Designing a minibinder against a Spirochaetaceae arsenate reductase

Our target is an arsenate reductase of the glutaredoxin family, from Spirochaetaceae.

Target sequence: MIPQIIGTKKSAAFRRCLRFCKERGITVQERDLYAQPLQPGELDTIAAGCGGMEALIDTDSKSYRQRGFAWMDYDPREELLEDPGLLRQPLVRCDRGVCLDPGEAELKKLLL

Starting binder: GVRELLGTMHGQGISLYPFFQELRKLQMLARTSPDAKKLFAEVIEEVNIFFAENPKAREEYLAELAEKKAQ

Computed backbone of the complex, before any changes:
């Protein structure tokens, strides 16, 4: 299957992952979550593959701080559906599995 | 402002829990009201600054919140 690179265009990691693929001639399916938001069932499937909804949350993100989640209770599923900026990104999906915010070495293992 | 209010409450030993209960009501209004959404974002930033400046207040609040959730 063609690998999916999922994230937001504001994310430097997302853009860097796309450039890594382009420079190596790797054909990927790019998905910008502001253009094509995750559907609830789709998010559920991704979370199951990544160890749960809380594993998908980027606690270092600007969105996390701006929503006060370090000190306010929240429902990770509900909030991830509302704000893709909370997602650890990029989310890379391929035949070999799913990875959150991979480094270059991990990305090579997944896609090459 | 919000930081001054929270500072006074903390310095007097007053629980911050009722303030955050009101903030959750504002959070709900912010889903459908642009004015409430703007106010909520401003209040959240003030609280972030307050807790950064007062880590003991943050720890005490989180402990109180956890205790209330267990009830």
């Amino acid at each position: 299957m063609i690998p999916q690179i999922i994230g937001t265009k504001k994310s430097a990691a997302f853009r860097r992952c796309l450039r890594f693929c382009k420079e190596r001639g790797i054909t990927v399916q790019e998905r910008d979550l502001y253009a094509q938001p995750l559907q609830p069932g789709e998010l559920d499937t991704i979370a199951a593959g990544c160890g749960g909804m809380e594993a998908l949350i980027d606690t270092d993100s600007k969105s996390y701080r701006q929503r006060g989640f370090a000190w306010m209770d929240y429902d990770p599923r509900e909030e991830l559906l509302e704000d893709p900026g909370l997602l650890r990104q990029p989310l890379v999906r391929c035949d070999r599995g799913v990875c959150l915010d991979p480094g270059e070495a991990e990305l090579k293992k997944l896609l090459l | 402002g919000v930081r001054e209010l929270l500072g006074t409450m903390h310095g007097q030993g007053i629980s911050l829990y009722p303030f955050f209960q009101e903030l959750r009501k504002l959070q709900m209004l912010a889903r459908t009201s642009p004015d409430a959404k703007k106010l909520f974002a401003e209040v959240i930033e003030e609280v972030n600054i307050f807790f950064a400046e007062n880590p003991k207040a943050r720890e005490e609040y989180l402990a109180e919140l956890a205790e209330k959730k267990a009830q």

Every structure and every change in binding here comes from prediction, not from measurement.

Introduce Arg24Gln into the binder, and what you get is a large improvement in predicted binding. The arginine only grazes target Asp73, and the glutamine only grazes Met72 and Asp73, so the local contacts explain little. The gain may lie in helix 4, where binder Arg58 and Tyr61 now pack against target Trp71 and Tyr61 hydrogen-bonds to its backbone, although Leu23 and Ile44 let go of it. This mutant becomes our reference, the design to beat.

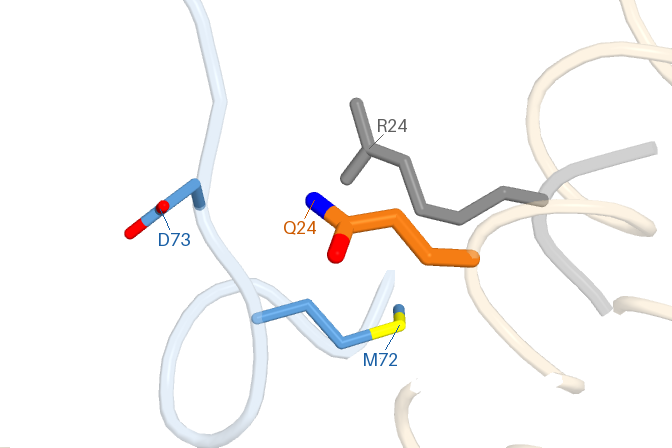
Arg24Gln beside target Met72 and Asp73, with the old side chain in gray, the new one in orange and the target's residues in blue. Here and below, any dashes link polar atoms that lie close in one sampled model; the discussion ignores those that don't recur across predictions.

Now compare Phe51Tyr with that reference. Its predicted binding is far worse. The phenylalanine, on helix 3, rests against target Trp71. With tyrosine, the complex has no reliable modelled arrangement, so we cannot read new contacts. Perhaps the added hydroxyl finds neither room nor a partner. The reference stays.

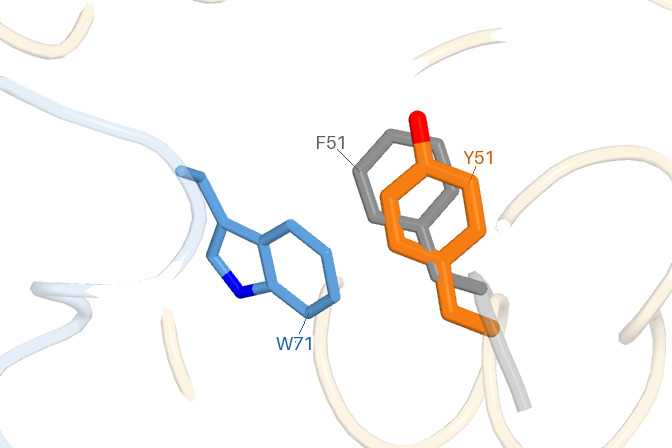
Phe51Tyr beside target Trp71.

The computed affinity of Glu45Asp+Asn48Lys comes out behind. Binder Glu45 forms a salt bridge with target Arg65, which the shorter aspartate loses. Asn48 hydrogen-bonds to both Trp71 and the backbone of Arg65, whereas lysine merely leans on Trp71. Helix 3 thus gives up polar links at two positions, and this mutant cannot tell us which matters. We keep neither swap.

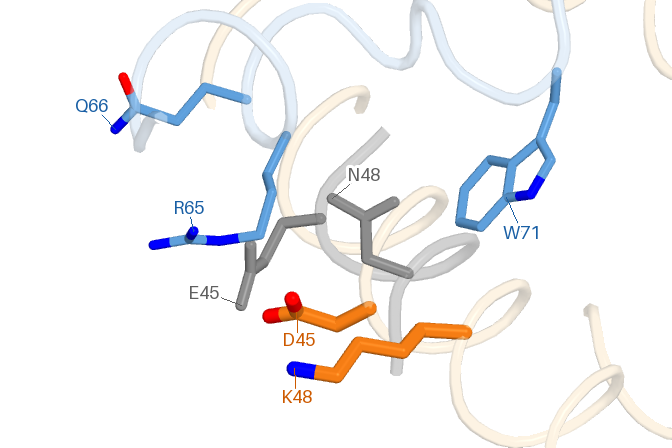
Glu45Asp+Asn48Lys with target Arg65, Gln66 and Trp71.

With Phe20Asn, predicted binding suffers badly. The phenylalanine, on helix 2, packs against target Trp71, while the small, polar asparagine scarcely reaches either Trp71 or Met72. Binder Leu23 shifts onto the tryptophan, but Arg58 comes off it. The likely lesson is that this greasy patch needs a broad nonpolar partner. Phe20 stays.

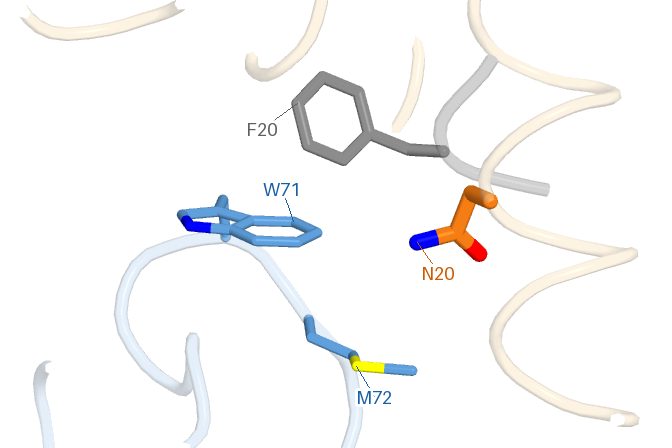
Phe20Asn near target Trp71 and Met72.

In the Lys25Pro+Lys69Arg mutant, modelled recognition of the target is better. Binder position 25 has no lasting contact either way, and arginine at 69, on helix 4, keeps the lysine's salt bridge to target Asp73. Elsewhere, binder Phe20 and Gln27 gain packing on Met72, though Arg31 comes near the like-charged target Arg67. The extra packing may be the benefit, but we cannot credit either swap alone. Both enter the reference.

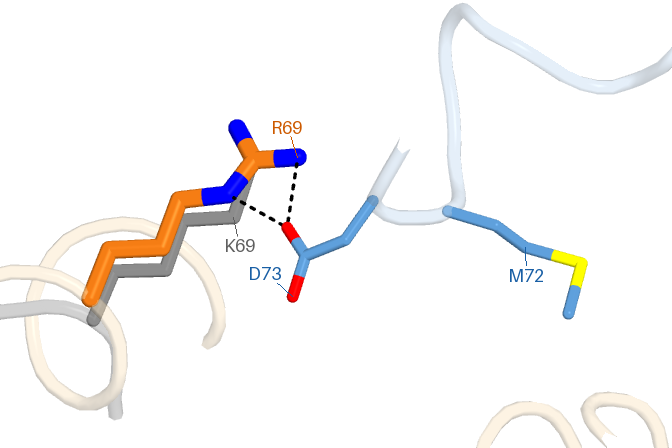
Lys69Arg with target Met72 and Asp73.

Put in Gln27Pro, and you get a steep decline in expected binding. This helix 2 glutamine lies against target Met72 and hydrogen-bonds to the backbone of Asp73. Proline only brushes Met72 and Glu79, and binder Phe20 loses its hold on Met72 too. Proline cannot donate a hydrogen bond and tends to bend helices, and both could contribute. We keep the glutamine.

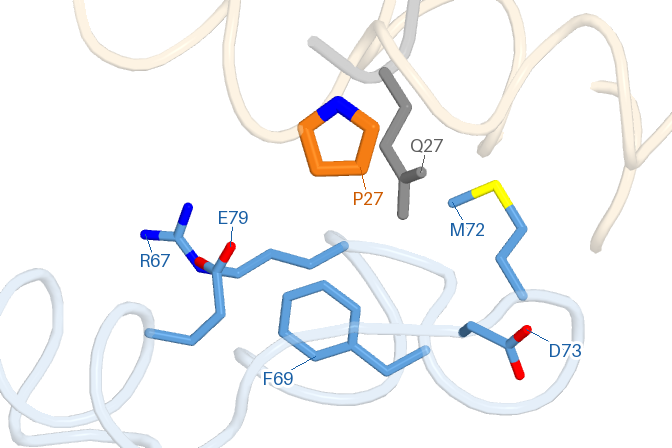
Gln27Pro among target Arg67, Phe69, Met72, Asp73 and Glu79.

Next we set Leu23Trp+Gln27Met against the reference, and its binding is predicted to be much weaker. Binder Leu23 packs on target Met72, but the bulkier tryptophan finds no stable contact. Methionine at 27 touches Trp71 and Met72, yet lacks the glutamine's bond to the Asp73 backbone. Binder Arg31 also loses its salt bridge to target Glu78. Either swap could be responsible, and both are dropped.

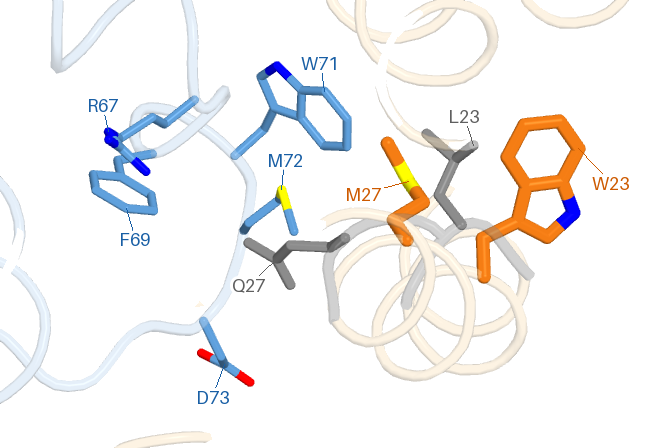
Leu23Trp+Gln27Met with target Phe69, Trp71, Met72 and Asp73.

For Val47Met+Asn48Trp, computed affinity falls short of the reference. Methionine packs on target Trp71, as the valine does. The new tryptophan still bonds to the Arg65 backbone and spreads over Arg65, Ala70 and Trp71, but the asparagine's hydrogen bond to Trp71 is gone, as is binder Phe20's contact with Met72. Added bulk on helix 3 seems a poor trade for that fit, and the reference is unchanged.

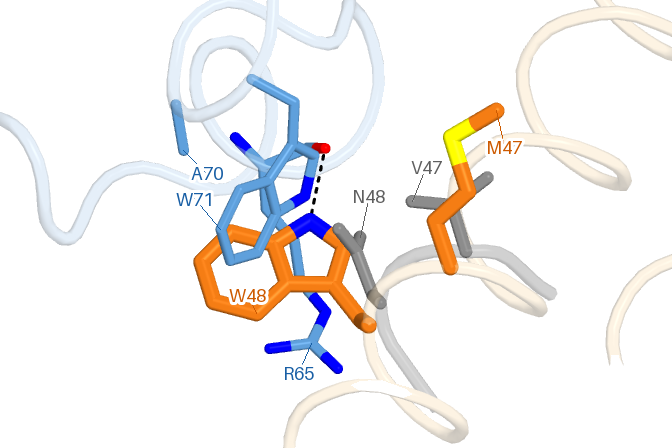
Val47Met+Asn48Trp against target Arg65, Ala70 and Trp71.

When we come to Leu23Arg+Ile44Met, predicted binding improves. You would hardly guess it from the swapped residues: arginine only skims target Met72, where leucine packs, and methionine meets Gln66 and Gly68, just as isoleucine does. Helix 2 may simply sit better. Binder Gln27 gains a backbone hydrogen bond to target Arg67, Ala30 packs on that same residue, and Arg31 settles against Glu79 while losing salt bridges to Glu78 and Glu82. We carry both swaps forward, without knowing their separate shares.

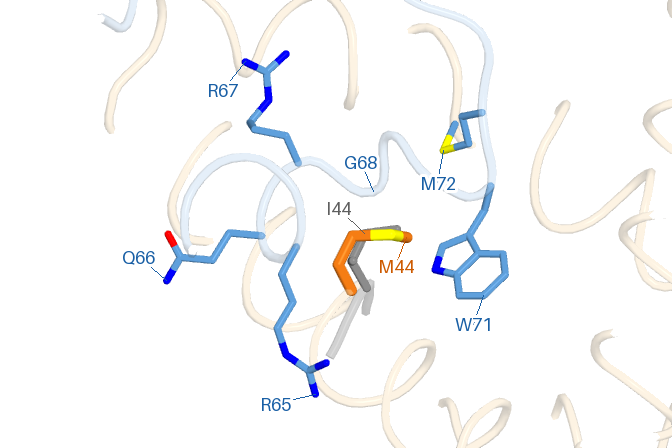
Ile44Met beside target Gln66, Arg67, Gly68 and Trp71.

In the Gln27Met+Phe40Tyr mutant, recognition is predicted to be far poorer. Binder Gln27 by now bonds to target Arg67 and Asp73 and packs on Phe69 and Met72; methionine keeps only faint contact with the latter two. On helix 3, tyrosine adds a bond to the Arg67 backbone but loses the phenylalanine's packing on Met72. Binder Phe20 and Gln24 leave Met72 as well, which suggests a wider loosening. Neither swap survives.

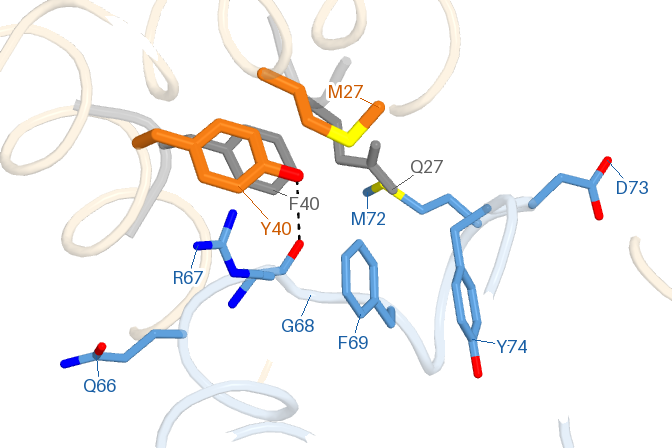
Gln27Met+Phe40Tyr with target Arg67, Phe69, Met72 and Asp73.

Try Gln27Thr+Ile49Val, and the result is a sharp drop in modelled binding. Threonine is polar, and it bonds to target Arg67 and touches Met72, but this shorter side chain misses Phe69 and the Asp73 backbone. Binder position 49 makes no steady contact before or after. That points toward the glutamine's reach being useful, though the valine could affect the binder's own fold. We stay with the reference.

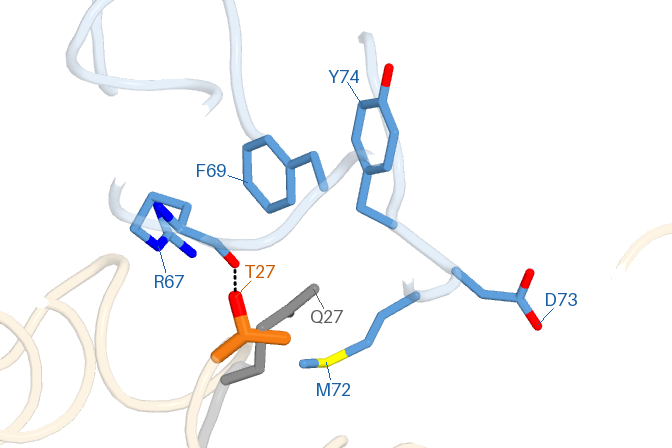
Gln27Thr near target Arg67, Phe69, Met72 and Asp73.

Phe40Leu, compared with the reference, is predicted to bind about equally well. Leucine keeps the packing on target Arg67 and gives up Met72. Meanwhile, binder Gln27 exchanges its bond to the Asp73 backbone for further bonds to Arg67. So an aromatic ring at 40 looks dispensable, as does that particular Asp73 bond, at least when others replace it. With nothing gained, we retain Phe40.

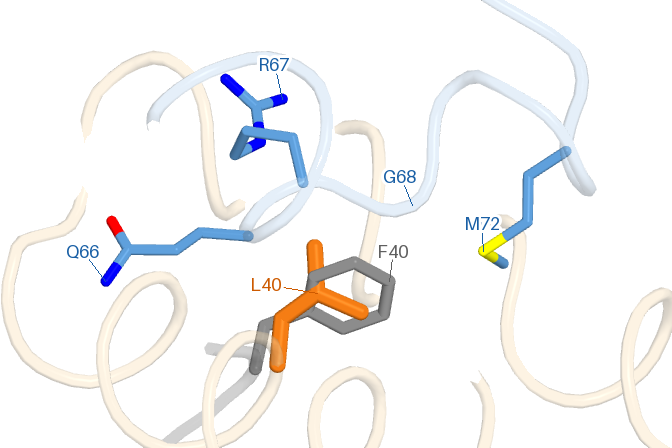
Phe40Leu with target Gln66, Arg67, Gly68 and Met72.

The expected affinity of Phe40Ser+Arg69Tyr lands far behind. The little serine loses the packing on target Arg67 and Met72 and only brushes Trp71. Tyrosine cannot form the arginine's salt bridge to Asp73, and turns up against Arg65 and Gln66 instead, suggesting that the binder has shifted. A nonpolar contact and a charge pair vanish together, so we cannot divide the blame. Both swaps are discarded.

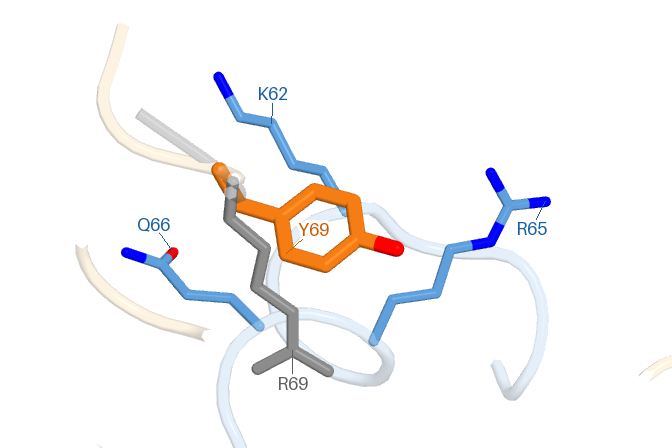
Arg69Tyr near target Lys62, Arg65 and Gln66, with the old binder laid onto the new pose.

As for Arg31Ser, computed binding weakens. This helix 2 arginine lies along target Glu79 and Glu82 and makes a salt bridge with Glu79. Serine is short and uncharged, and hardly reaches them. A long, positive side chain appears to suit this acidic stretch of target helix, so Arg31 remains.

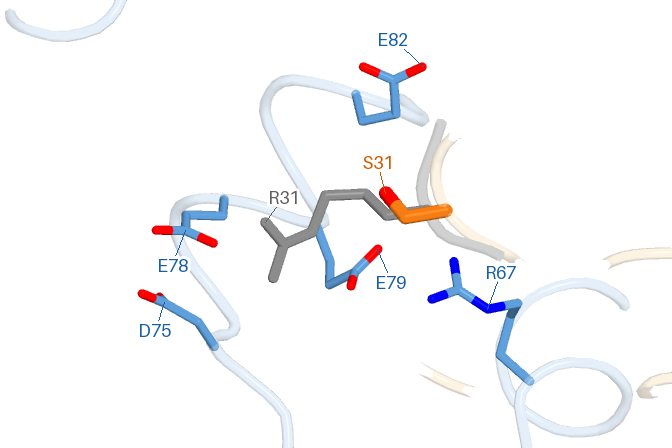
Arg31Ser facing target Arg67, Glu78, Glu79 and Glu82.

In the Leu5Ile mutant, predicted recognition is essentially intact. The position is on the binder's first helix, and neither side chain makes lasting contact with the target. A conservative swap away from the interface gives little reason for change, and the reference stands.

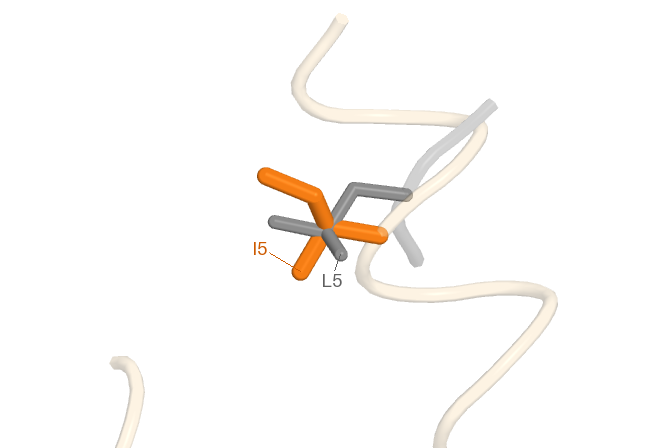
Leu5Ile, with no target residue close enough to be drawn.

Introduce Glu45Arg, and you get no real shift in predicted binding. The salt bridge to target Arg65 disappears, the new arginine finds no steady partner, and binder Asn48 stops packing on Arg65. Evidently that bridge contributes little, perhaps because water competes for both charges. This also makes Asn48Lys the likelier cause of the loss with Glu45Asp+Asn48Lys, although neither swap is tested alone. We leave Glu45 in place.

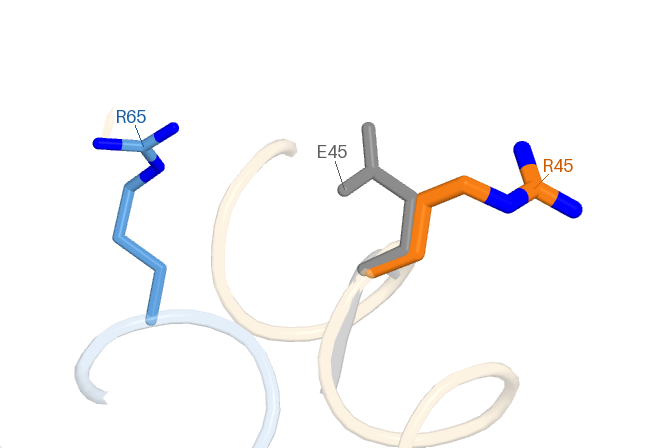
Glu45Arg beside target Arg65.

We weigh Gln27Arg+Asn48Asp against the reference, and its modelled binding is much worse. Arginine still packs on target Met72 and gains a salt bridge to Glu79, but abandons Arg67, Phe69 and Asp73. Aspartate keeps the hydrogen bond to Trp71 and loses the one to the Arg65 backbone, plausibly because it lacks asparagine's donor group. The new charge pair does not appear to repay those losses, and we keep neither swap.

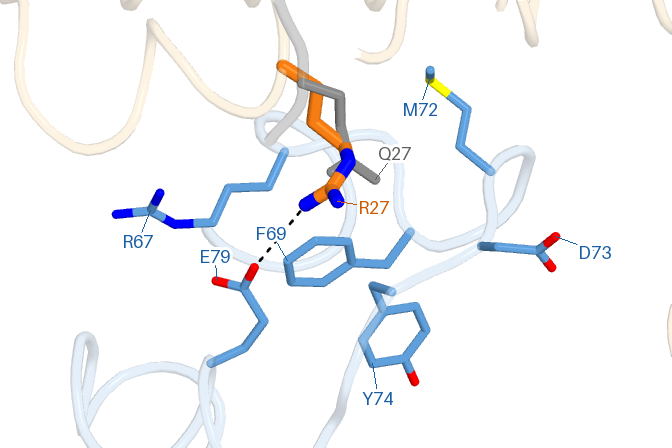
Gln27Arg with target Arg67, Phe69, Met72, Asp73 and Glu79.

With Ile49Met+Leu62Phe, binding is predicted to suffer heavily. Binder position 49 again has no steady contact, and phenylalanine at 62, on helix 4, packs on target Trp71 just as leucine does. Those contacts don't explain the drop. Crowding may displace helix 2, since binder Gln24, Gln27 and Ala30 each lose a contact. The reference holds.

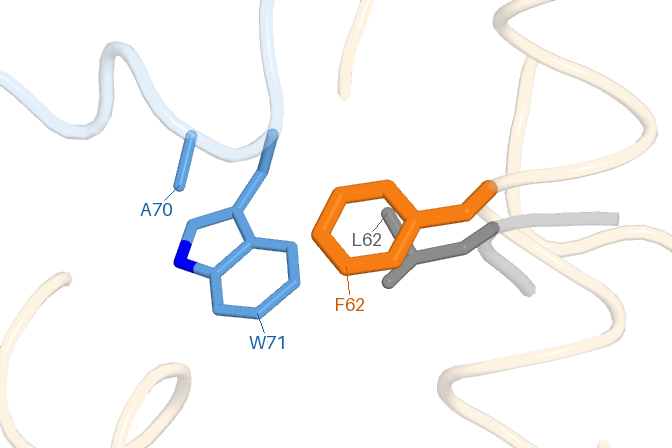
Leu62Phe beside target Ala70 and Trp71.

Our best design, then, carries Leu23Arg+Arg24Gln+Lys25Pro+Ile44Met+Lys69Arg. It is predicted to bind far better than the starting binder, with a confidently modelled interface.

Final binder: GVRELLGTMHGQGISLYPFFQERQPLQMLARTSPDAKKLFAEVMEEVNIFFAENPKAREEYLAELAEKRAQ

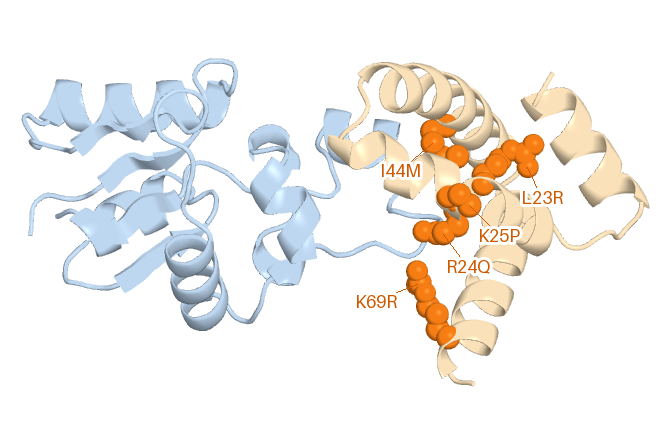
The whole final complex, with the target in pale blue, the binder in pale orange and the side chains that differ from the start as orange spheres.

So what does this target want? Above all, the predictions favor a snug, largely nonpolar cradle for its loop residues Trp71 and Met72. Binder Phe20 touches both, while Val47, Phe51, Arg58, Tyr61, Leu62 and Leu65 surround the tryptophan. Position 40 accepts phenylalanine or leucine against target Arg67, and Met44 covers target Gln66 and Gly68.

Around that core, they favor neutral amides that can bond to the target's backbone: glutamine at binder positions 24 and 27, and asparagine at 48. Every mutant replacing Gln27 or Asn48 fares worse, though most carry a second swap. At the edges, they favor positive side chains, with binder Arg31 facing target Glu79 and binder Arg69 facing target Asp73. The charge at binder position 45 seems to matter little.

They argue against a small polar residue at binder position 20, a hydroxyl on the ring at 51, proline at 27 and a short, uncharged residue at 31. Less firmly, since those swaps come in pairs, they discourage extra bulk at 47, 48 and 62, where the fit around target Trp71 already looks close.